# A nanobody against the strands of a Bacteroides HNH homing endonuclease

A tryptophan near the start of the chain marked this site on the target, an HNH homing endonuclease from Bacteroides. It shared a set of strands with several phenylalanines.

Target sequence: MENWRFIEGTDCRYMVSDAGRVASFKRGGSCFHKAKNSSMGYASVWICMKGIMTQHLVHRLVAKAFIPNPKNLPMVNHLDGNKANNRADNLEWCDQYENFQHALLHGLVNFKAKPCGVLNEAGEVVRRYPSVSAMCRAENFSIATINTQLRVPAVCGKYKNVVTYL

Starting nanobody: QWQLVESGGGLVQAGGSLRLSCTASGFSLSTLVNGWYRQTAGNEREWVAFIEPTGRTNYADSVKGRFTISRDNAKNTVYLQMNSLKPEDTAVYYCATIIFDSKVRLSWGQGTPVTVSS

Predicted complex (target, then binder):
Amino acid sequence: MENWRFIEGTDCRYMVSDAGRVASFKRGGSCFHKAKNSSMGYASVWICMKGIMTQHLVHRLVAKAFIPNPKNLPMVNHLDGNKANNRADNLEWCDQYENFQHALLHGLVNFKAKPCGVLNEAGEVVRRYPSVSAMCRAENFSIATINTQLRVPAVCGKYKNVVTYL
Amino acid sequence: QWQLVESGGGLVQAGGSLRLSCTASGFSLSTLVNGWYRQTAGNEREWVAFIEPTGRTNYADSVKGRFTISRDNAKNTVYLQMNSLKPEDTAVYYCATIIFDSKVRLSWGQGTPVTVSS
């Protein structure tokens, strides 16, 4: 049986189902909201949140509504690799590293990139990335500074590296 | 055949309370999204509160903290407990059920008027 939930932030004007359908309830009417493909091939819809029309990816709407995310992971992956299959049971929350490993497993990307991560003060990896470039974009790091740190790790005891290869 | 029957409306003083009821016959409410809209004279119907099949509730900002929606599946009935009523809560209140089939449809009750006097 298909389950429906209100999309948060829409004042009960939109619902999403665990089968990847979206419905709208505006001006006393109701209809299924037809999705369009984004430039990256993901199903998307335009919905009003807080008075502003914005584009939303259907698989993310489904995951937010039906899949717990206690680790606050940034990405949603299609388990079967099919971007058109937005059923909740085909979706999982993941980080950029896991998304990249999934793509490698399915032969979708080149494996030349070296995975890396950001360290906390205790030396633990707190965020993972598929490449130095991806990390620098996400963290707003200077790529030159980070490449130096990765080549010549700090050896003096009062400073810790902020990044590492995985 | 399928009906929503509303009750509990009336005249009440500001600061008072009312409990609205909506009983379904011919179909079960337990798997549907149920809720309440209201309409003041000359205006469009506006949503007030909804309850999802999971029991998750949603409220309009204007009623949050004062109104409570609930559902008794054994009685096939949805309730709206309205506390701390204000004159601006005066409206005709409509029970609504959202039906998902080949189309998305709202099914309505007849409406029950609520008047809050100052």

All structures, and all verdicts on whether a replacement strengthened, weakened or preserved binding, came from computation rather than measurement. Numbering is sequential along each chain, not by an antibody scheme.

## CDR2 at the strand edge and CDR3 on the aromatic patch

The first candidate changed the binder's proline 53 to threonine in CDR2, where proline had no stable target contact. The target was predicted to find it a far tighter partner, and it became the incumbent, the design to beat. Thr53 hydrogen-bonded to target Asn3 and the Trp4 backbone, bonds proline's side chain cannot make, which probably explained the gain. Binder Thr54 also reached target Asn3, and binder Phe100 reached target Phe32.

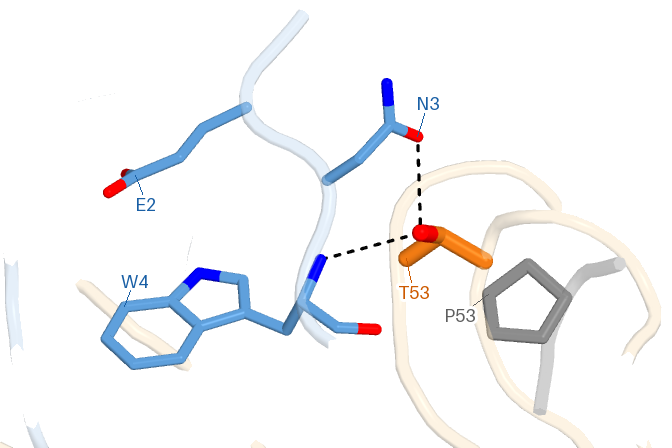
Proline 53 (gray) to threonine (orange), with target Glu2, Asn3 and Trp4 (blue). Throughout, dashed lines are the polar contacts of just the one model drawn; only those that persist from model to model count as bonds in the text.

Next, CDR3 took phenylalanine 100 to isoleucine, aspartate 101 to asparagine and leucine 106 to lysine. Phe100 had rested on target Trp4, Phe25 and Phe32, while the other two only grazed the target. This variant showed poorer predicted binding. Ile100 missed target Phe25, and Thr53 lost its bond to the target backbone; either loss may have mattered.

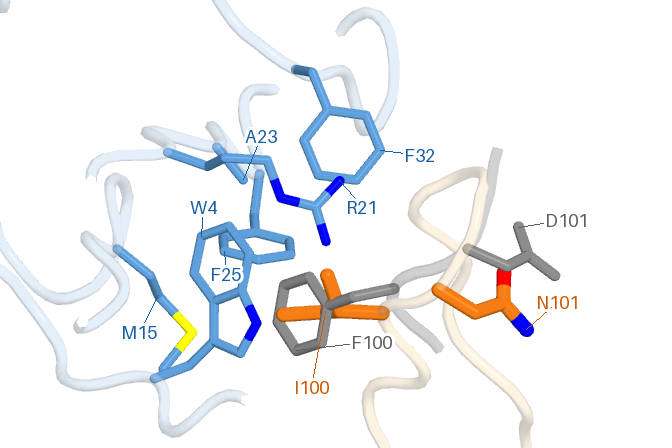
Phenylalanine 100 to isoleucine and aspartate 101 to asparagine, with target Trp4, Arg21, Phe25 and Phe32.

Threonine 53 to asparagine replaced the residue bonded to target Asn3 and Trp4. The binder roughly kept its predicted affinity, and threonine stayed. Asn53 bonded to the backbone of target Glu2 and Trp4, suggesting that either neutral polar group could serve.

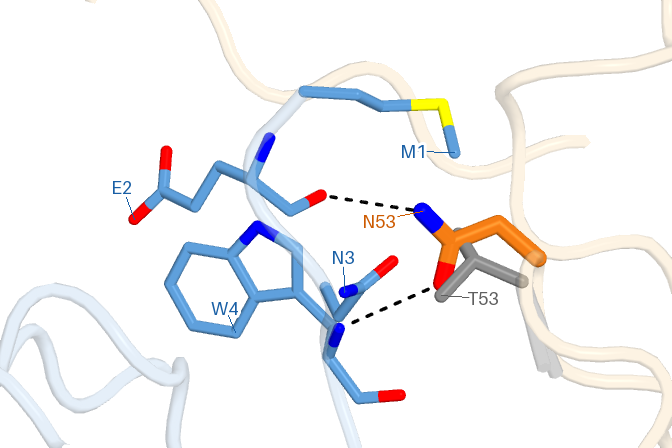
Threonine 53 to asparagine, with target Glu2, Asn3 and Trp4.

Another candidate combined glutamate 52 to aspartate and arginine 56 to aspartate in CDR2 with phenylalanine 100 to tryptophan on the aromatic patch. Glu52 had formed a salt bridge with target Arg5 and a hydrogen bond to the Phe6 backbone; Arg56 had paired with target Glu8. The predicted effect was much weaker binding. No reliable bound arrangement emerged, leaving the shorter acid, reversed charge and larger ring all suspect.

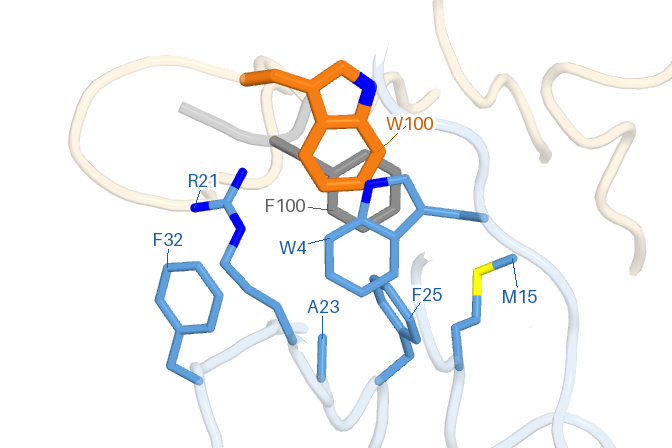
Phenylalanine 100 to tryptophan, with target Trp4, Phe25 and Phe32.

Phenylalanine 100 to arginine, alone, replaced the ring lying against target Trp4, Phe25 and Phe32. In the predictions, this binder fell far below the incumbent and had no dependable placement. A charged group probably suited that greasy patch poorly, especially near target Arg21.

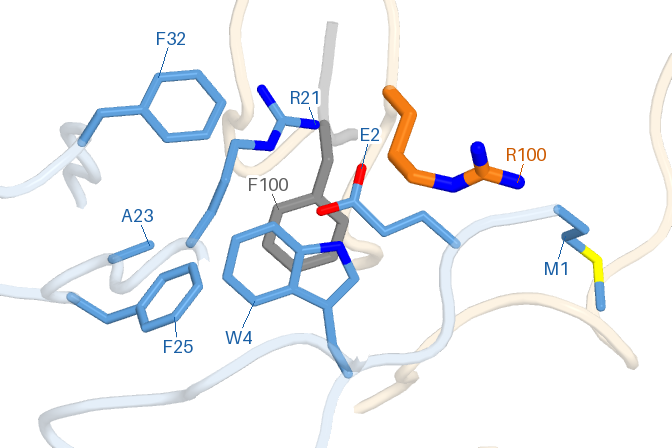
Phenylalanine 100 to arginine, with target Trp4, Arg21, Phe25 and Phe32.

## The surface around target Phe6 and Cys12

Phenylalanine 50 to arginine changed the CDR2 residue covering target Phe6 and Cys12. The target was expected to find this a far looser partner. The complex could not be modelled with confidence, plausibly because burying a charge against these nonpolar side chains was costly.

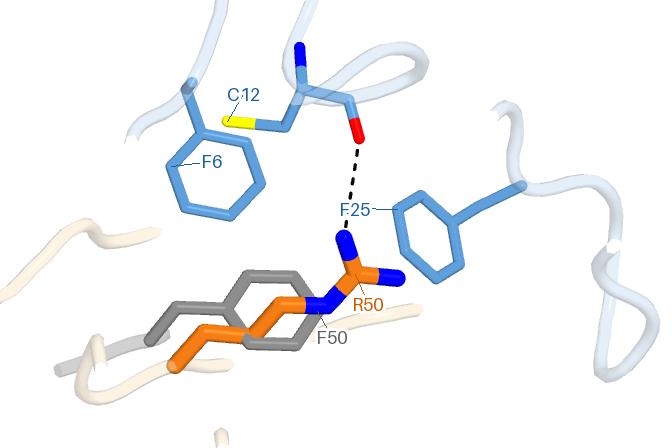
Phenylalanine 50 to arginine, with target Phe6, Cys12 and Phe25.

Phenylalanine 50 to isoleucine came with two CDR3 replacements, isoleucine 98 to tyrosine and aspartate 101 to leucine. Ile98 had leaned on target Phe25, and Asp101 had brushed target Arg21 and Phe32. The variant showed much poorer computed binding. Without a trustworthy structure, contacts could not explain why.

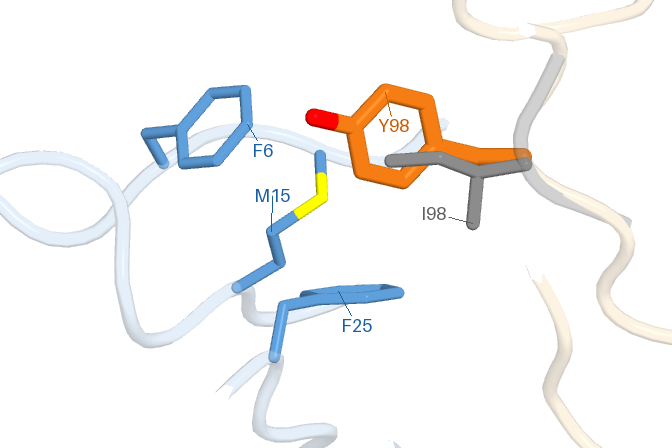
Isoleucine 98 to tyrosine, with target Phe6, Met15 and Phe25.

The next candidate joined glutamate 52 to tryptophan, asparagine 58 to leucine and phenylalanine 100 to methionine. The old residues had touched, respectively, the target's Arg5 and Phe6, its Cys12 and its aromatic patch. The binder lost much of its predicted affinity and found no convincing position. Tryptophan could not reproduce the salt bridge, though that was only one possible cause.

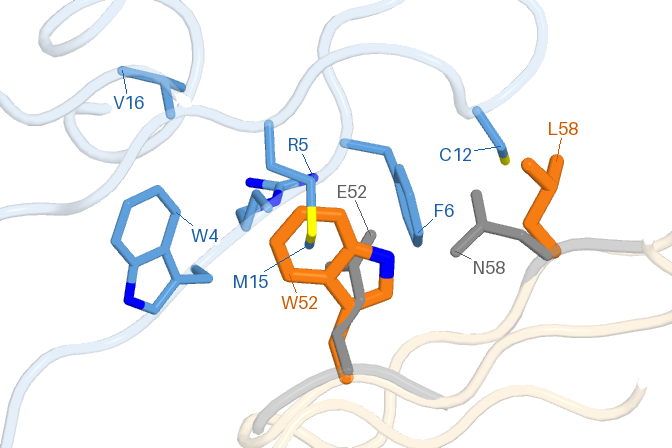
Glutamate 52 to tryptophan and asparagine 58 to leucine, overlaid on the incumbent's pose, with target Arg5, Phe6 and Cys12.

Glutamate 52 to tryptophan was also combined with serine 102 to isoleucine and leucine 106 to isoleucine. Those CDR3 residues had skimmed target Phe32 and Phe25, respectively. The expected effect was far weaker binding, again without a reliable complex. The shared replacement pointed toward a need for Glu52, without isolating it.

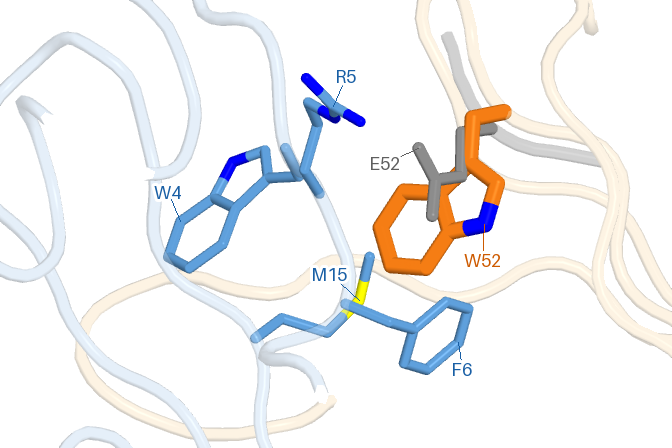
Glutamate 52 to tryptophan, overlaid on the incumbent's pose, with target Trp4, Arg5 and Phe6.

## The rim of the interface

Serine 102 to threonine added a methyl group to a residue in faint contact with target Phe32. This binder was predicted to perform about like the incumbent and was not kept. The contact stayed faint, presumably too peripheral to matter.

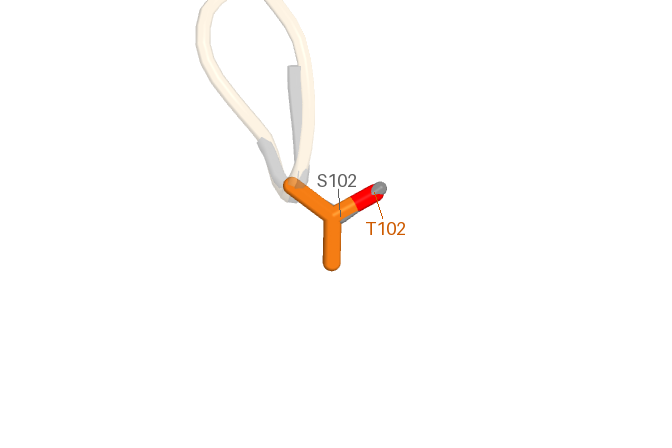
Serine 102 to threonine, with no target residue near enough to draw.

Serine 28 to threonine in CDR1 accompanied arginine 56 to tyrosine and leucine 106 to phenylalanine. Ser28 had no lasting contact, Arg56 lay against target Arg5 while pairing with Glu8, and Leu106 grazed target Phe25. The variant showed better predicted binding and became the incumbent.

Thr28 remained out of contact, Tyr56 lay on target Arg5, and Phe106 settled against target Phe25. Relief of charge repulsion and added ring packing may together have outweighed losing the salt bridge and binder Val33's contact with target Phe6.

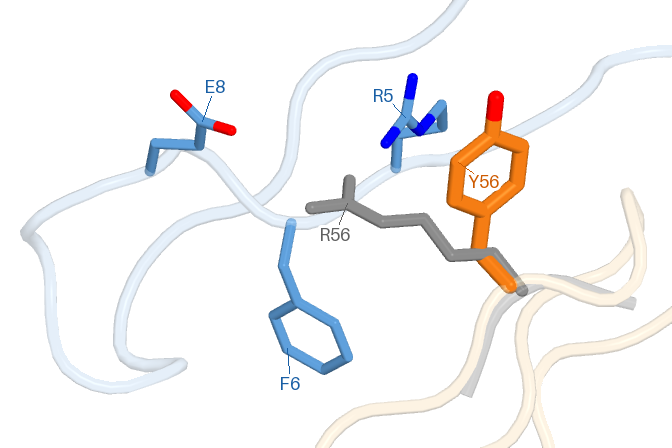
Arginine 56 to tyrosine, with target Arg5, Phe6 and Glu8.

## The loops across the central strands

CDR2 then took phenylalanine 50 to leucine, threonine 53 to aspartate and tyrosine 56 to glutamate. Together the old residues had engaged target Asn3 through Phe6, plus Cys12. Predicted affinity dropped steeply, and no credible placement emerged. Losing two rings or crowding acids around binder Glu52 could have been responsible.

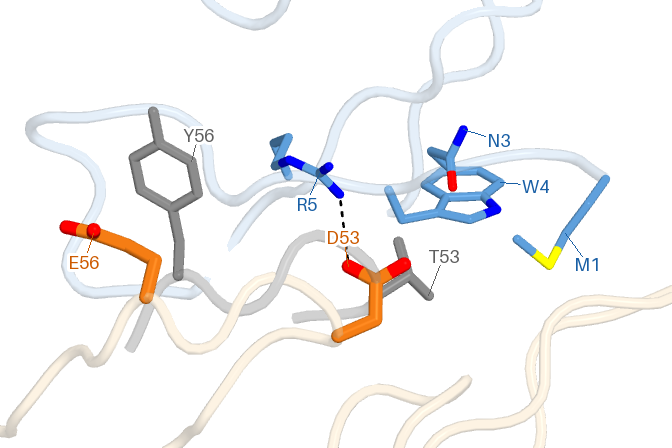
Threonine 53 to aspartate and tyrosine 56 to glutamate, with target Asn3, Trp4 and Arg5.

Valine 33 to threonine in CDR1 came with asparagine 58 to histidine in CDR2 and phenylalanine 100 to leucine. Val33 had touched target Met15, Asn58 target Phe6 and Cys12, and Phe100 the aromatic patch. The computed effect was stronger binding, making this the incumbent.

Thr33 added target Phe6, while His58 and Leu100 kept their predecessors' partners, so covering the patch apparently required no ring. Binder Asp101 gained a backbone hydrogen bond to target Arg21, although binder Thr31 released target Met1, and Thr53 and Thr54 released target Asn3. No single replacement could be credited.

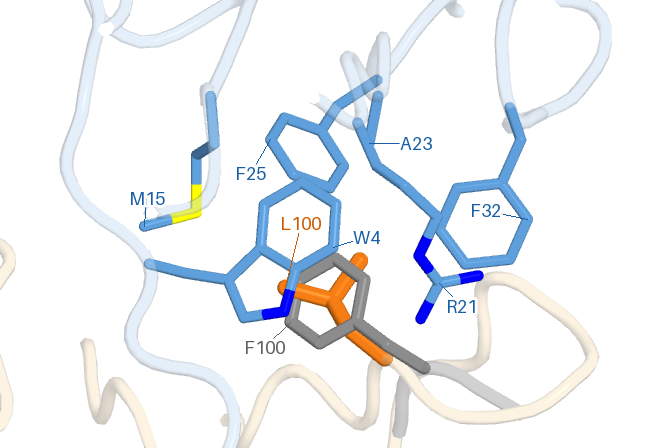
Phenylalanine 100 to leucine, with target Trp4, Arg21, Phe25 and Phe32.

Next came threonine 33 to isoleucine, threonine 53 to serine and phenylalanine 106 to leucine. Thr33 had met target Phe6 and Met15, Thr53 now lacked a steady partner, and Phe106 had met target Phe25. This binder was predicted to underperform the incumbent by a wide margin. Ile33 added target Trp4, Ser53 brushed target Asn3, and some contacts returned elsewhere, but Leu106 lost hold of the target. That loss, or crowding at position 33, may have dominated.

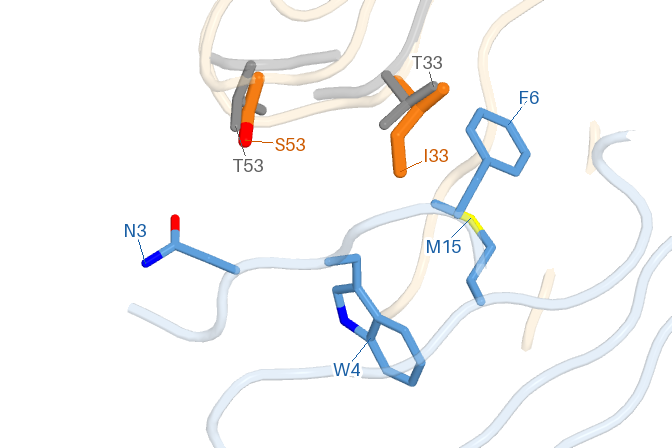
Threonine 33 to isoleucine and threonine 53 to serine, with target Asn3, Trp4, Phe6 and Met15.

Phenylalanine 50 to threonine, over target Phe6 and Cys12, was combined with isoleucine 98 to leucine and phenylalanine 106 to tyrosine, both against target Phe25. The target was predicted to find this a much looser partner. The bound arrangement was too uncertain for contacts to supply a reason.

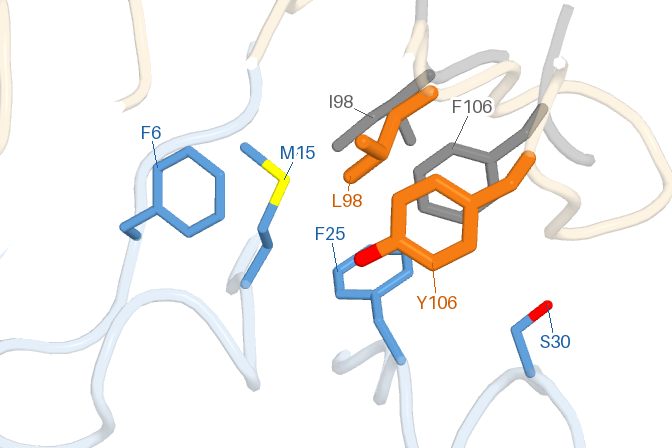
Isoleucine 98 to leucine and phenylalanine 106 to tyrosine, with target Phe6, Met15, Phe25 and Ser30.

Threonine 33 to glutamate and phenylalanine 50 to isoleucine altered two neighbors of target Phe6. With them, valine 104 to isoleucine changed the CDR3 residue touching target Phe25 and Ser30 through Phe32. The variant showed far poorer modelled binding. Ile50 kept the same partners and Ile104 added target Ala23, but Glu33 lost target Phe6. A charge beside target Met15, or thinner packing at position 50, might explain the drop.

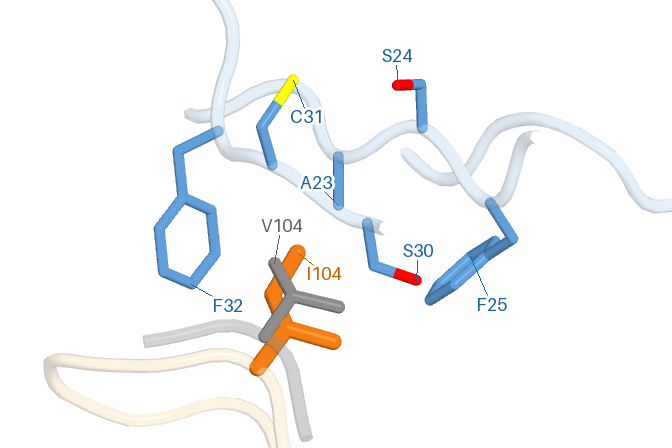
Valine 104 to isoleucine, with target Ala23, Phe25, Ser30, Cys31 and Phe32.

## The whole interface

The best design, predicted to bind far better than the start, carried Thr28, Thr33, Thr53, Tyr56, His58, Leu100 and Phe106. Its interface was modelled with confidence.

Final nanobody: QWQLVESGGGLVQAGGSLRLSCTASGFTLSTLTNGWYRQTAGNEREWVAFIETTGYTHYADSVKGRFTISRDNAKNTVYLQMNSLKPEDTAVYYCATIILDSKVRFSWGQGTPVTVSS

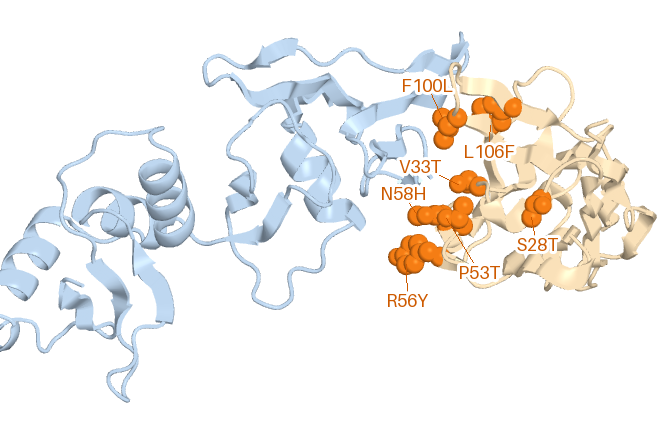
The final complex, with the target pale blue, the binder pale orange and side chains differing from the start as orange spheres.

The predictions favored hydrophobic cover for the target's strands: binder Phe50 over target Phe6 and Cys12, Leu100 on the aromatic patch, and Ile98, Val104 and Phe106 around target Phe25. Binder Thr33 and His58 added packing on target Phe6.

Polar contacts completed the site. Binder Glu52 and framework Trp47 bonded to the target backbone at Phe6 and Asp11, Asp101 made a backbone bond with target Arg21, and framework Glu44 paired with target Arg27. The predictions preferred threonine or asparagine to proline at binder position 53, although Thr53's bonds did not persist, and favored a combination placing uncharged Tyr56 beside target Arg5.

They most clearly disfavored arginine at binder positions 50 and 100. Less certainly, because the replacements came in groups, they argued against shrinking Phe50, replacing Glu52 or Ile98, or putting a larger or charged residue at position 33.